A phenylalanine on a helix of uteroglobin from bats (Microchiroptera) offers an aromatic ring to a site that otherwise mixes aliphatic, polar and charged side chains. The binder is a nanobody. Every structure and binding outcome here is computed by a predictive model, and none is measured.

Target: MKLALSLLLVTLALCCSDANAKTCPALQNEARAFLLDIKPLFHSILKTFPAPEPAYHSTMAVKYCVDRMSFSNRHKIYDVVEAIVDKCNE

Starting nanobody: QVQLQESGGGLVQPGGSLRLSCAASGSISRIYSPGWYRQAPGKQRELVAAISSQGRTIYADSVKGRFTISRDNAKNTVYLQMNSLKPEDTAVYYCTANIRGEPGEYWGQGTQVTVSS

Co-folded model of the target and the binder:
């Protein structure tokens, strides 16, 4: 829980520190699917990246842990993500 | 009180079409990550179709090209258009969704779809 949230926040901060770029839409879409979408929808995005099958399984195991959070809490986390992205795109 | 209500099921001949609807009742803002599942007698519940908050869709292989999931955000309604129905599509169809501003994950009570000649 704390580690996953911390990694997400650090990743967003790094994207926002890029002086020449808008916030990465792909990162925002991945964060949305990771936090808010059901597992089959997230799995379908994950499969668009070539990787060994054990990597998909490990990543889906993390998604199962994320989904133990209530949807309300996952949505609150995504609202913070969205606010950070909005701030960086000003 | 928020509830999901399925409608549009029934009896249809092979090759026919049905359109399922799933509406959220009550004062709510948005349905997130809605999907349709089905369960045939003696079988496990399986995903049929889902649509992301961004409009991206996925389908079970057995229904690709025949079924189309869509949503109307203004009505908080999700649709499943089922064309070219086969007897193997006979099942109870369940709508599921997460709803912003409400706790928990919601499931409808199911609507029966029967395809027989």
């Amino acid at each position: 829980m704390k580690l996953a949230l911390s990694l997400l926040l650090v990743t967003l901060a790094l994207c926002c520190s890029d002086a020449n770029a808008k916030t990465c839409p792909a990162l925002q879409n991945e964060a949305r699917a990771f936090l808010l979408d059901i597992k089959p929808l997230f799995h379908s995005i994950l499969k668009t990246f070539p990787a060994p099958e054990p990597a998909y399984h490990s990543t889906m195991a993390v998604k199962y842990c994320v989904d133990r959070m209530s949807f309300s809490n996952r949505h609150k986390i995504y609202d913070v993500v969205e606010a950070i992205v909005d701030k960086c795109n000003e | 009180q928020v509830q999901l209500q399925e409608s549009g099921g029934g009896l249809v001949q092979p090759g026919g079409s049905l359109r399922l609807s799933c509406a959220a009742s009550g004062s709510i803002s948005r349905i997130y990550s809605p999907g349709w599942y089905r369960q045939a007698p003696g079988k496990q519940r399986e995903l049929v179709a889902a649509i992301s908050s961004q409009g991206r869709t996925i389908y079970a292989d057995s229904v690709k090209g025949r079924f189309t999931i869509s949503r109307d955000n203004a009505k908080n309604t999700v649709y499943l258009q089922m064309n070219s129905l086969k007897p193997e599509d006979t099942a109870v169809y369940y709508c599921t969704a997460n709803i912003r501003g409400e706790p928990g994950e919601y499931w409808g009570q199911g609507t029966q779809v029967t395809v027989s000649s």

Numbering runs sequentially along each chain, without an antibody scheme. Initially, binder Tyr32 (CDR1) and Asn98 (CDR3) rest against that ring, target Phe71, while CDR2 covers target Pro40, Leu41, Ser44 and Ile45. Each step mutates the best design so far, the baseline, and is compared with it.

Is the R100Y+E102G variant predicted to bind the target more strongly? Yes, it is, and it becomes the baseline. In CDR3, Tyr100 lies against target His75 as the arginine did. Binder Glu102 had no stable contact, whereas Gly102 forms a backbone-to-backbone hydrogen bond with target Ser72. Binder Ser33 loses its bond to the backbone of target Ile38. Glycine's flexibility may help the loop approach, but neither mutation is tested alone.

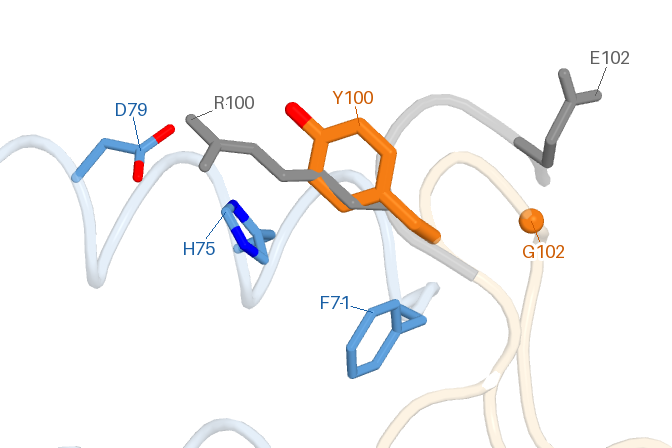
R100Y+E102G is shown near target Phe71, His75 and Asp79, with old side chains gray, new ones orange and target residues blue. Only one of the repeated predictions is pictured each time, with dashes for its possible hydrogen bonds; the description keeps to bonds found in a majority of the models.

How is the outcome of I58L+N98Q+P103A best characterised? Predicted binding improves, and all three mutations are carried forward. Binder Asn98 touched target Phe71 and bonded to the Leu36 backbone. Gln98, one methylene longer, lies against target Asp37, Ile38 and Phe71 and hydrogen-bonds to Asp67, Arg74 and the Asp37 backbone. That reach plausibly helps, although its effect is not isolated.

In CDR2, Leu58 trades target Pro40 for Ser44 while keeping Leu41, and in CDR3, Ala103 only grazes the target, as proline did. Binder Gly102 and Gly104 gain backbone bonds to target Phe71 and Asp67 respectively, and binder Ser33 recovers its lost bond.

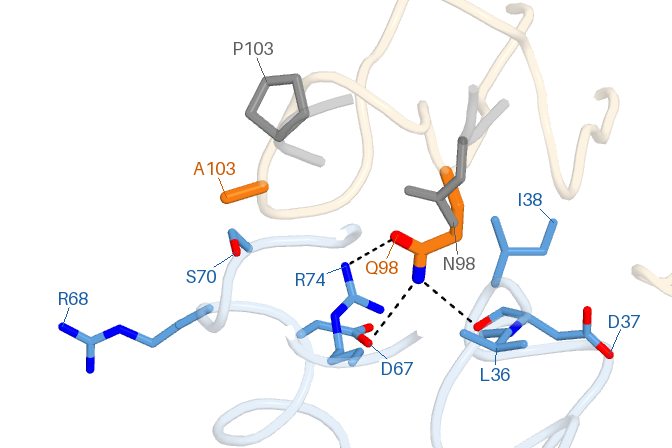
N98Q+P103A is shown with target Leu36, Asp37, Ile38, Asp67 and Arg74.

Does Y32H+S52W+S53P disrupt the binder's association with the target? Yes, predicted association is severely disrupted. In the baseline, binder Tyr32 rests on target Leu36 and Phe71, while in CDR2, Ser52 touches target Leu41 and Ser53 hydrogen-bonds to target Asp37. The variant cannot be placed reliably, so its contacts are unknown. Tryptophan may crowd the interface, and proline can donate no hydrogen bond.

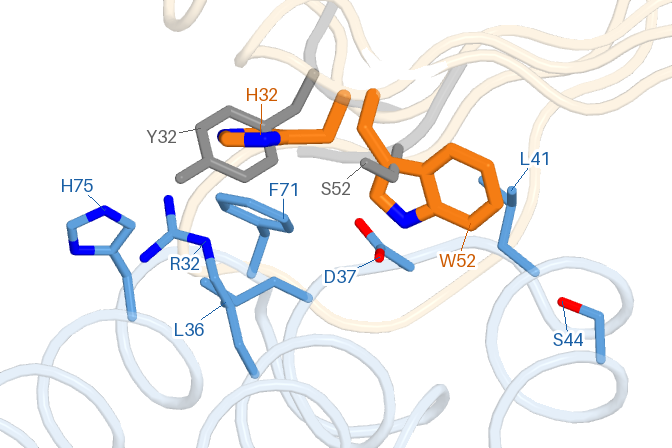
Y32H+S52W is laid onto the earlier design's pose, near target Leu36, Asp37, Leu41 and Phe71.

Does P34A compromise binding? It doesn't; it strengthens predicted binding and joins the baseline. Both proline and alanine at this CDR1 position merely brush target Ile38. Binder Tyr32 gains contact with target Asp37, while binder Leu58 leaves target Leu41. The benefit is probably indirect: removing proline's ring may let the loop settle differently.

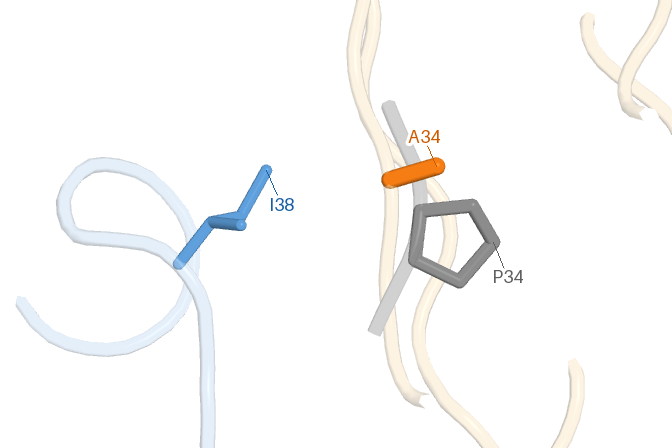
P34A is shown beside target Ile38.

Is A34M+Q54W predicted to bind more strongly? No, it appears to bind far more weakly. Binder Met34 only skims target Ile38, as alanine did, and Trp54 in CDR2 leans on target Arg32, which glutamine hardly reached. These contacts do not explain the drop, though either larger side chain could strain its loop.

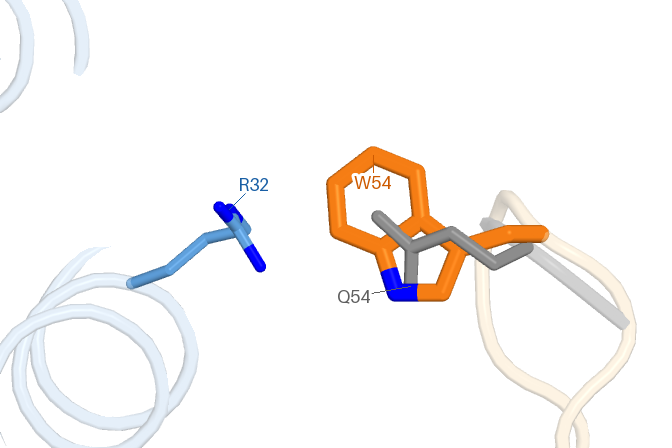
Q54W is shown beside target Arg32.

What is the binding outcome of R56Y+Y100R+G102E? Predicted binding is greatly impaired. In CDR2, Tyr56 rests on target Leu41, whereas arginine grazed Ser44 and Ile45. Binder Arg100 keeps the contact with target Phe71, and Glu102 keeps the backbone bond to it. With so little visibly lost, the cost may lie in the conformation of CDR3, where two starting residues return.

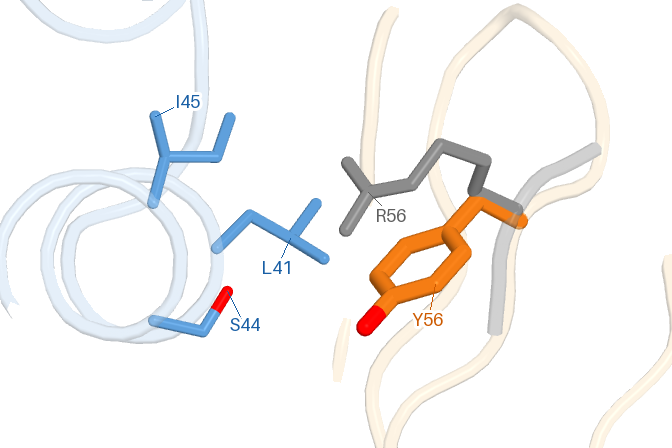
R56Y is shown with target Leu41, Ser44 and Ile45.

Does A34R+Y100A disrupt association? Yes, the model predicts severe disruption and finds no dependable arrangement for the complex. Alanine at binder position 100 removes the ring that lay against target Phe71, while arginine puts a long, charged side chain where binder Ala34 sat near hydrophobic target Ile38. Either could be responsible.

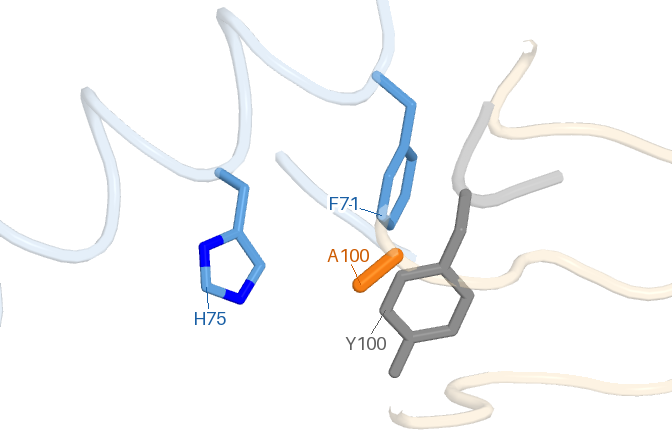
Y100A is shown with target Phe71 and His75.

Is binding compromised by Q54E+R56S+T57P? No, predicted binding is about the same, and the baseline stays. Binder positions 54 and 56 give up only glancing contacts with target Arg32, Ser44 and Ile45, and position 57 has no lasting contact before or after. Binder Leu58 moves from target Pro40 to Leu41. This stretch of CDR2 seems to contribute little in this baseline.

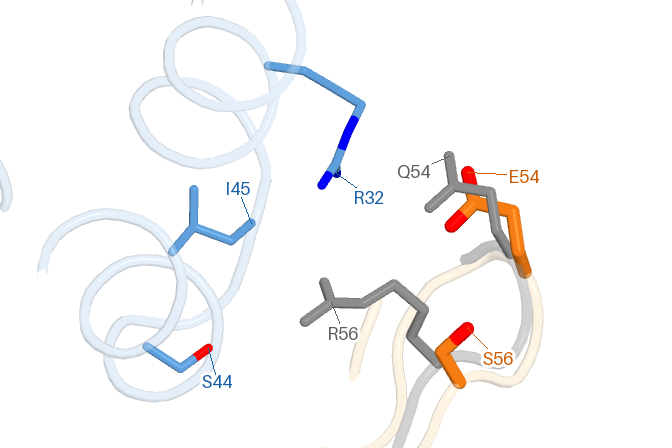
Q54E+R56S is shown with target Arg32, Ser44 and Ile45.

Is L58I+G102E expected to bind more strongly? No, it appears to bind much more weakly. Binder Ile58 keeps target Pro40 and Ser44 and adds Leu41, and binder Glu102 retains the backbone bond to target Phe71. However, binder Ser33 loses its bond to target Asp37, and binder Gln98 leaves target Leu36. G102E now features in two large losses, suggesting that glycine suits this loop, though neither step isolates it.

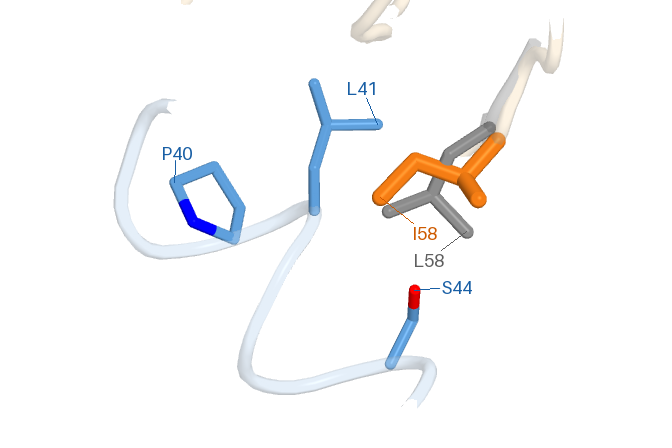
L58I is shown with target Pro40, Leu41 and Ser44.

How does binding fare with Q54I+Q98N? Predicted binding is impaired. Binder Ile54 loses a faint contact with target Arg32. Binder Asn98 still touches target Ile38 and bonds to the Leu36 and Asp37 backbones, but no longer reaches Asp67, Phe71 or Arg74. The amide group is the same, so the shorter side chain probably cannot bridge both sides of the site.

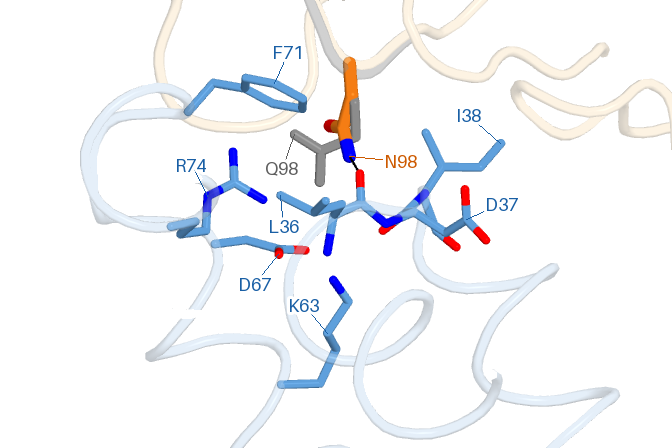
Q98N is shown with target Leu36, Asp37, Ile38, Asp67, Phe71 and Arg74.

Does Q54P+Y100V+E105G disrupt association? Yes, modelled association is badly disrupted. Binder Pro54 meets target Arg32, and binder Val100 still touches target Phe71. In CDR3, Glu105 lay against target Ile38 and held Lys39 through a salt bridge and a bond to its backbone; glycine gives up all of this. Binder Tyr32 and Gln98 also lose contacts. These losses plausibly outweigh any relief from removing a negative charge near target Asp67.

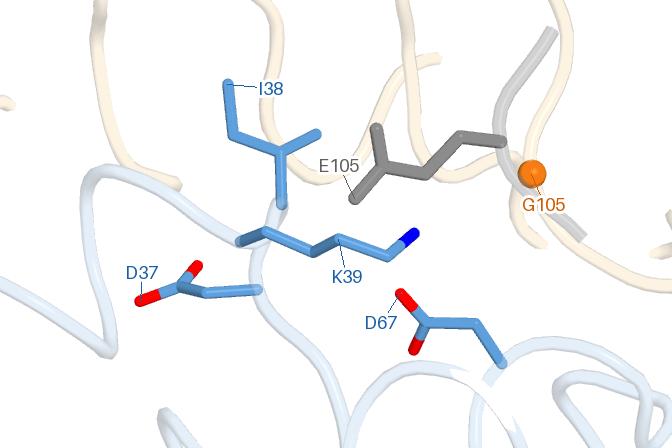
E105G is shown with target Asp37, Ile38, Lys39 and Asp67.

Does S33I+E105W compromise binding? Yes, predicted binding is heavily compromised, and no trustworthy pose emerges. Isoleucine lacks the hydroxyl that suits binder Ser33 to bonding with target Asp37 and the Ile38 backbone. Tryptophan cannot replace the salt bridge from binder Glu105 to target Lys39. Both put hydrophobic bulk where polar groups seem useful.

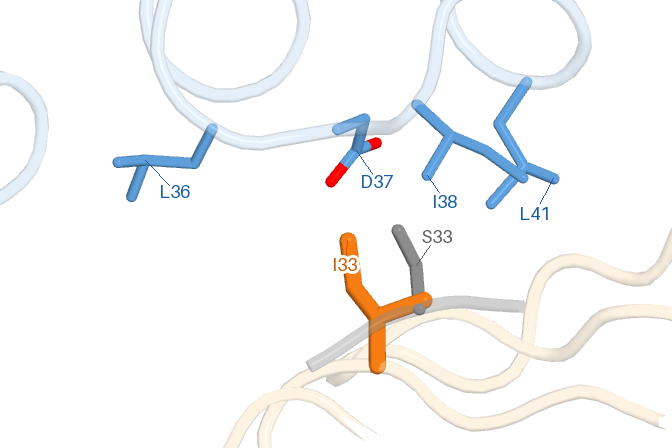
S33I is shown with target Leu36, Asp37, Ile38 and Leu41.

Is Y32M+L58Y predicted to bind more strongly? No, it appears far weaker. Binder Tyr32 bonded to target Arg32 and covered Leu36, Asp37 and Phe71; methionine keeps only Phe71. Binder Tyr58 exchanges target Pro40 for Leu41. New bonds form at binder Ser53 and Tyr100, but Ser33 and Gln98 lose theirs to target Asp37 and Arg74 respectively. A flexible chain may fill position 32 less well than a broad ring.

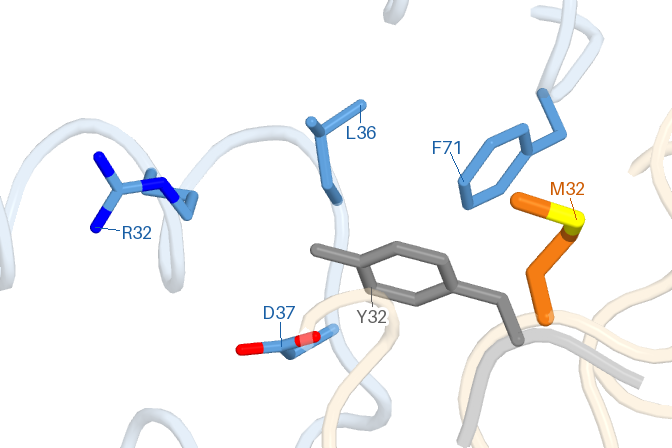
Y32M is shown with target Arg32, Leu36, Asp37 and Phe71.

What outcome follows from Y32F+A97M? Predicted binding is impaired. Binder Phe32 preserves the ring's packing but, lacking a hydroxyl, loses the hydrogen bond to target Arg32. Met97 in CDR3 hardly touches target Ile38, like alanine. Binder Gln54 gains a bond to target Arg32, while binder Gly104 and Glu105 lose theirs to the backbones of target Asp67 and Lys39. The missing hydroxyl, a nudge to CDR3, or both may be the cause.

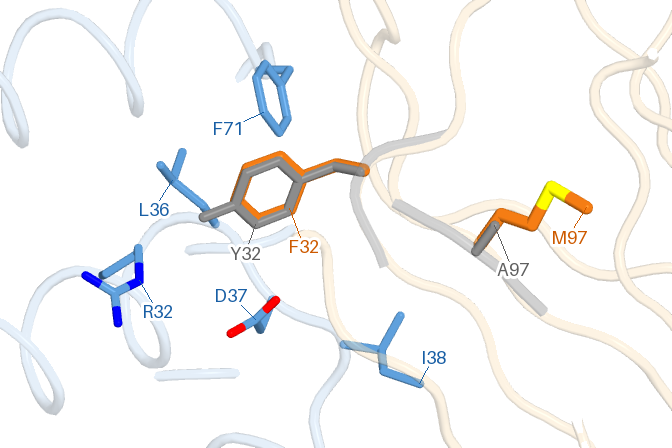
Y32F+A97M is shown with target Arg32, Leu36, Asp37, Ile38 and Phe71.

Does I28D+S53A disrupt association? No, predicted association is promoted, and this variant becomes the baseline. Position 28 in CDR1 makes no persistent contact as either residue, and binder Ala53 drops serine's slight touch on target Arg32. Neighbouring binder Gln54 gains a hydrogen bond to that arginine. Any benefit therefore seems indirect, and cannot be assigned to one mutation.

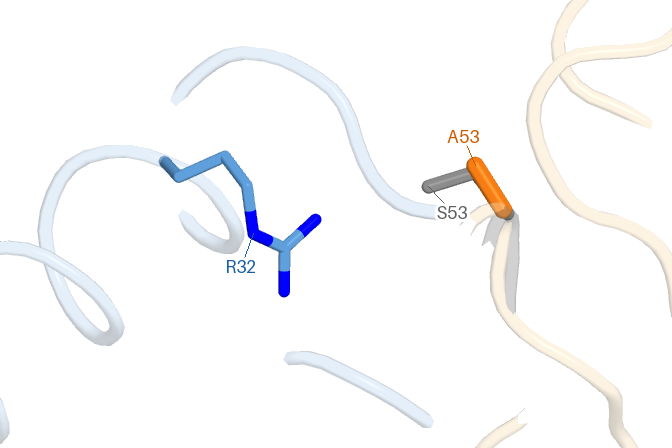
S53A is shown beside target Arg32.

Is binding compromised by S33T+G104D? Yes, predicted binding falls steeply. Binder Thr33 retains a hydroxyl yet loses serine's bonds to target Asp37 and Ile38. Binder Asp104 loses glycine's backbone bond to target Asp67. Threonine's extra methyl may not fit, and the two aspartates may repel each other.

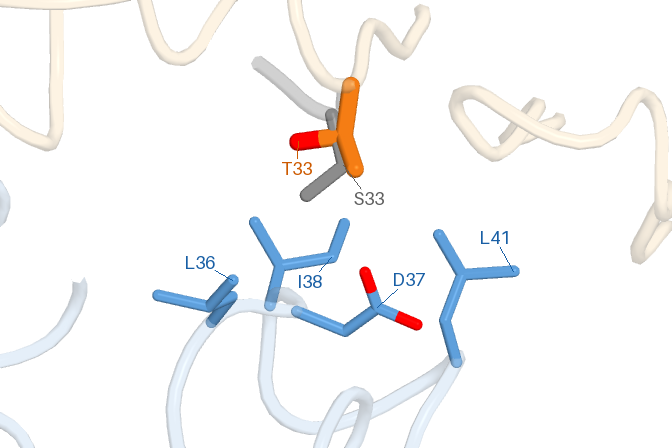
S33T is shown with target Leu36, Asp37, Ile38 and Leu41.

Is S33N+R56Y+I99F expected to bind more strongly? No, it appears much weaker. Binder Asn33 bonds to the backbone of target Leu36 in place of Asp37 and Ile38. Binder Arg56, in this baseline, bonds to target Ser44 and the Leu41 backbone and touches Ile45; tyrosine lies against Leu41 and Ser44 and keeps only the Ser44 bond. Phe99 in CDR3 just grazes target Phe71, as isoleucine did. Losing serine is again a plausible cause.

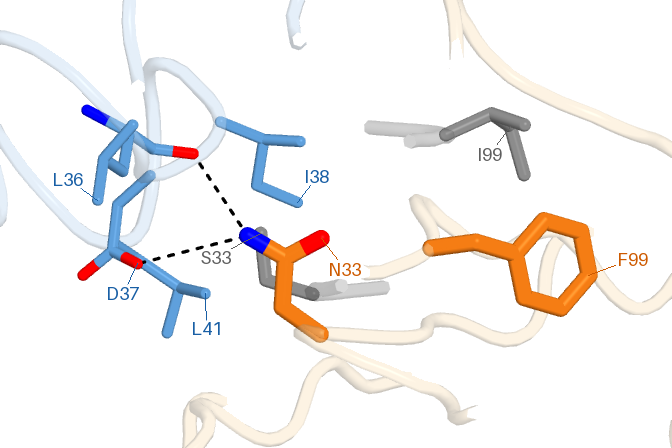
S33N+I99F is shown with target Leu36, Asp37, Ile38 and Leu41.

How is the outcome of G35N+R56E characterised? Predicted binding is greatly impaired, and the pose shifts. Asn35 in CDR1 presses on target Ile38, which glycine scarcely met. Binder Glu56 leaves target Leu41, Ser44 and Ile45 for a bond to Asn29 and a salt bridge with Arg32, close to the like-charged Asp37. Binder Tyr32 and Ser33 each lose a hydrogen bond. The new salt bridge apparently cannot repay the disturbance to CDR1.

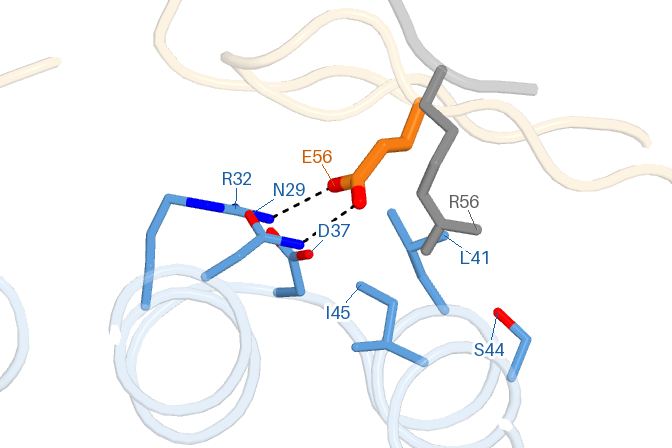
R56E is shown with target Asn29, Arg32, Asp37, Leu41, Ser44 and Ile45.

Does R56W disrupt association? No, predicted association is essentially unaffected, and the baseline stays. Binder Trp56 lies across target Leu41 and Ile45, giving up arginine's hydrogen bonds, and binder Gln54 lets go of target Arg32. Hydrophobic packing may roughly compensate for the lost polar contacts.

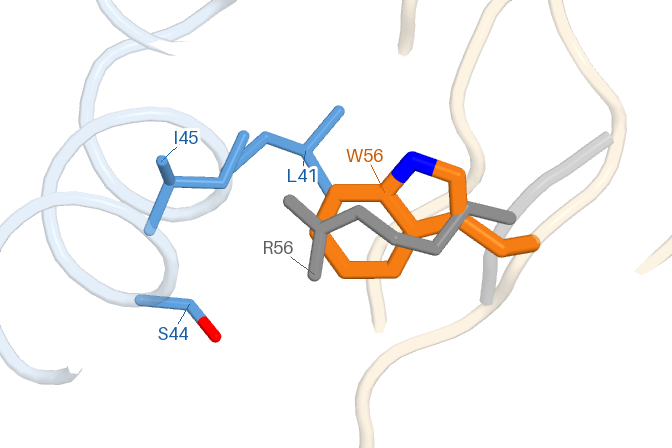
R56W is shown with target Leu41, Ser44 and Ile45.

The best design carries I28D+P34A+S53A+I58L+N98Q+R100Y+E102G+P103A. It is predicted to bind far better than the start, and its interface is modelled with confidence.

Final nanobody: QVQLQESGGGLVQPGGSLRLSCAASGSDSRIYSAGWYRQAPGKQRELVAAISAQGRTLYADSVKGRFTISRDNAKNTVYLQMNSLKPEDTAVYYCTAQIYGGAGEYWGQGTQVTVSS

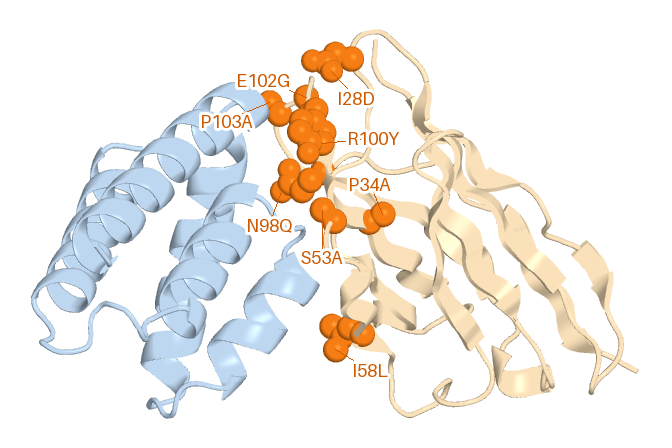
The final complex is shown with the target pale blue, the binder pale orange and side chains that differ from the start as orange spheres.

Against this target, the predictions favor a binder whose CDR1 and CDR3 span the surface from Leu36–Lys39 to Asp67–Arg74. They favor tyrosines at binder positions 32 and 100 against target Phe71, a glutamine at 98 long enough to reach target Asp67 and Arg74, a small serine at 33 for target Asp37, and a glutamate at 105 for target Lys39. Glycines at binder positions 102 and 104 suit the loop that pairs with the target's backbone, and alanine is preferred to proline at 34, the only gain isolated by a single mutation.

At the edge, binder framework residues Tyr37 and Leu47 cover target Pro40, and CDR2 is more forgiving, with arginine or tryptophan serving comparably at 56. The predictions disfavor variants that enlarge binder positions 33 to 35, put acidic residues at 102 or 104, shorten 98, or remove the tyrosines or Glu105, though each of these cautions rests on mutations made in combination.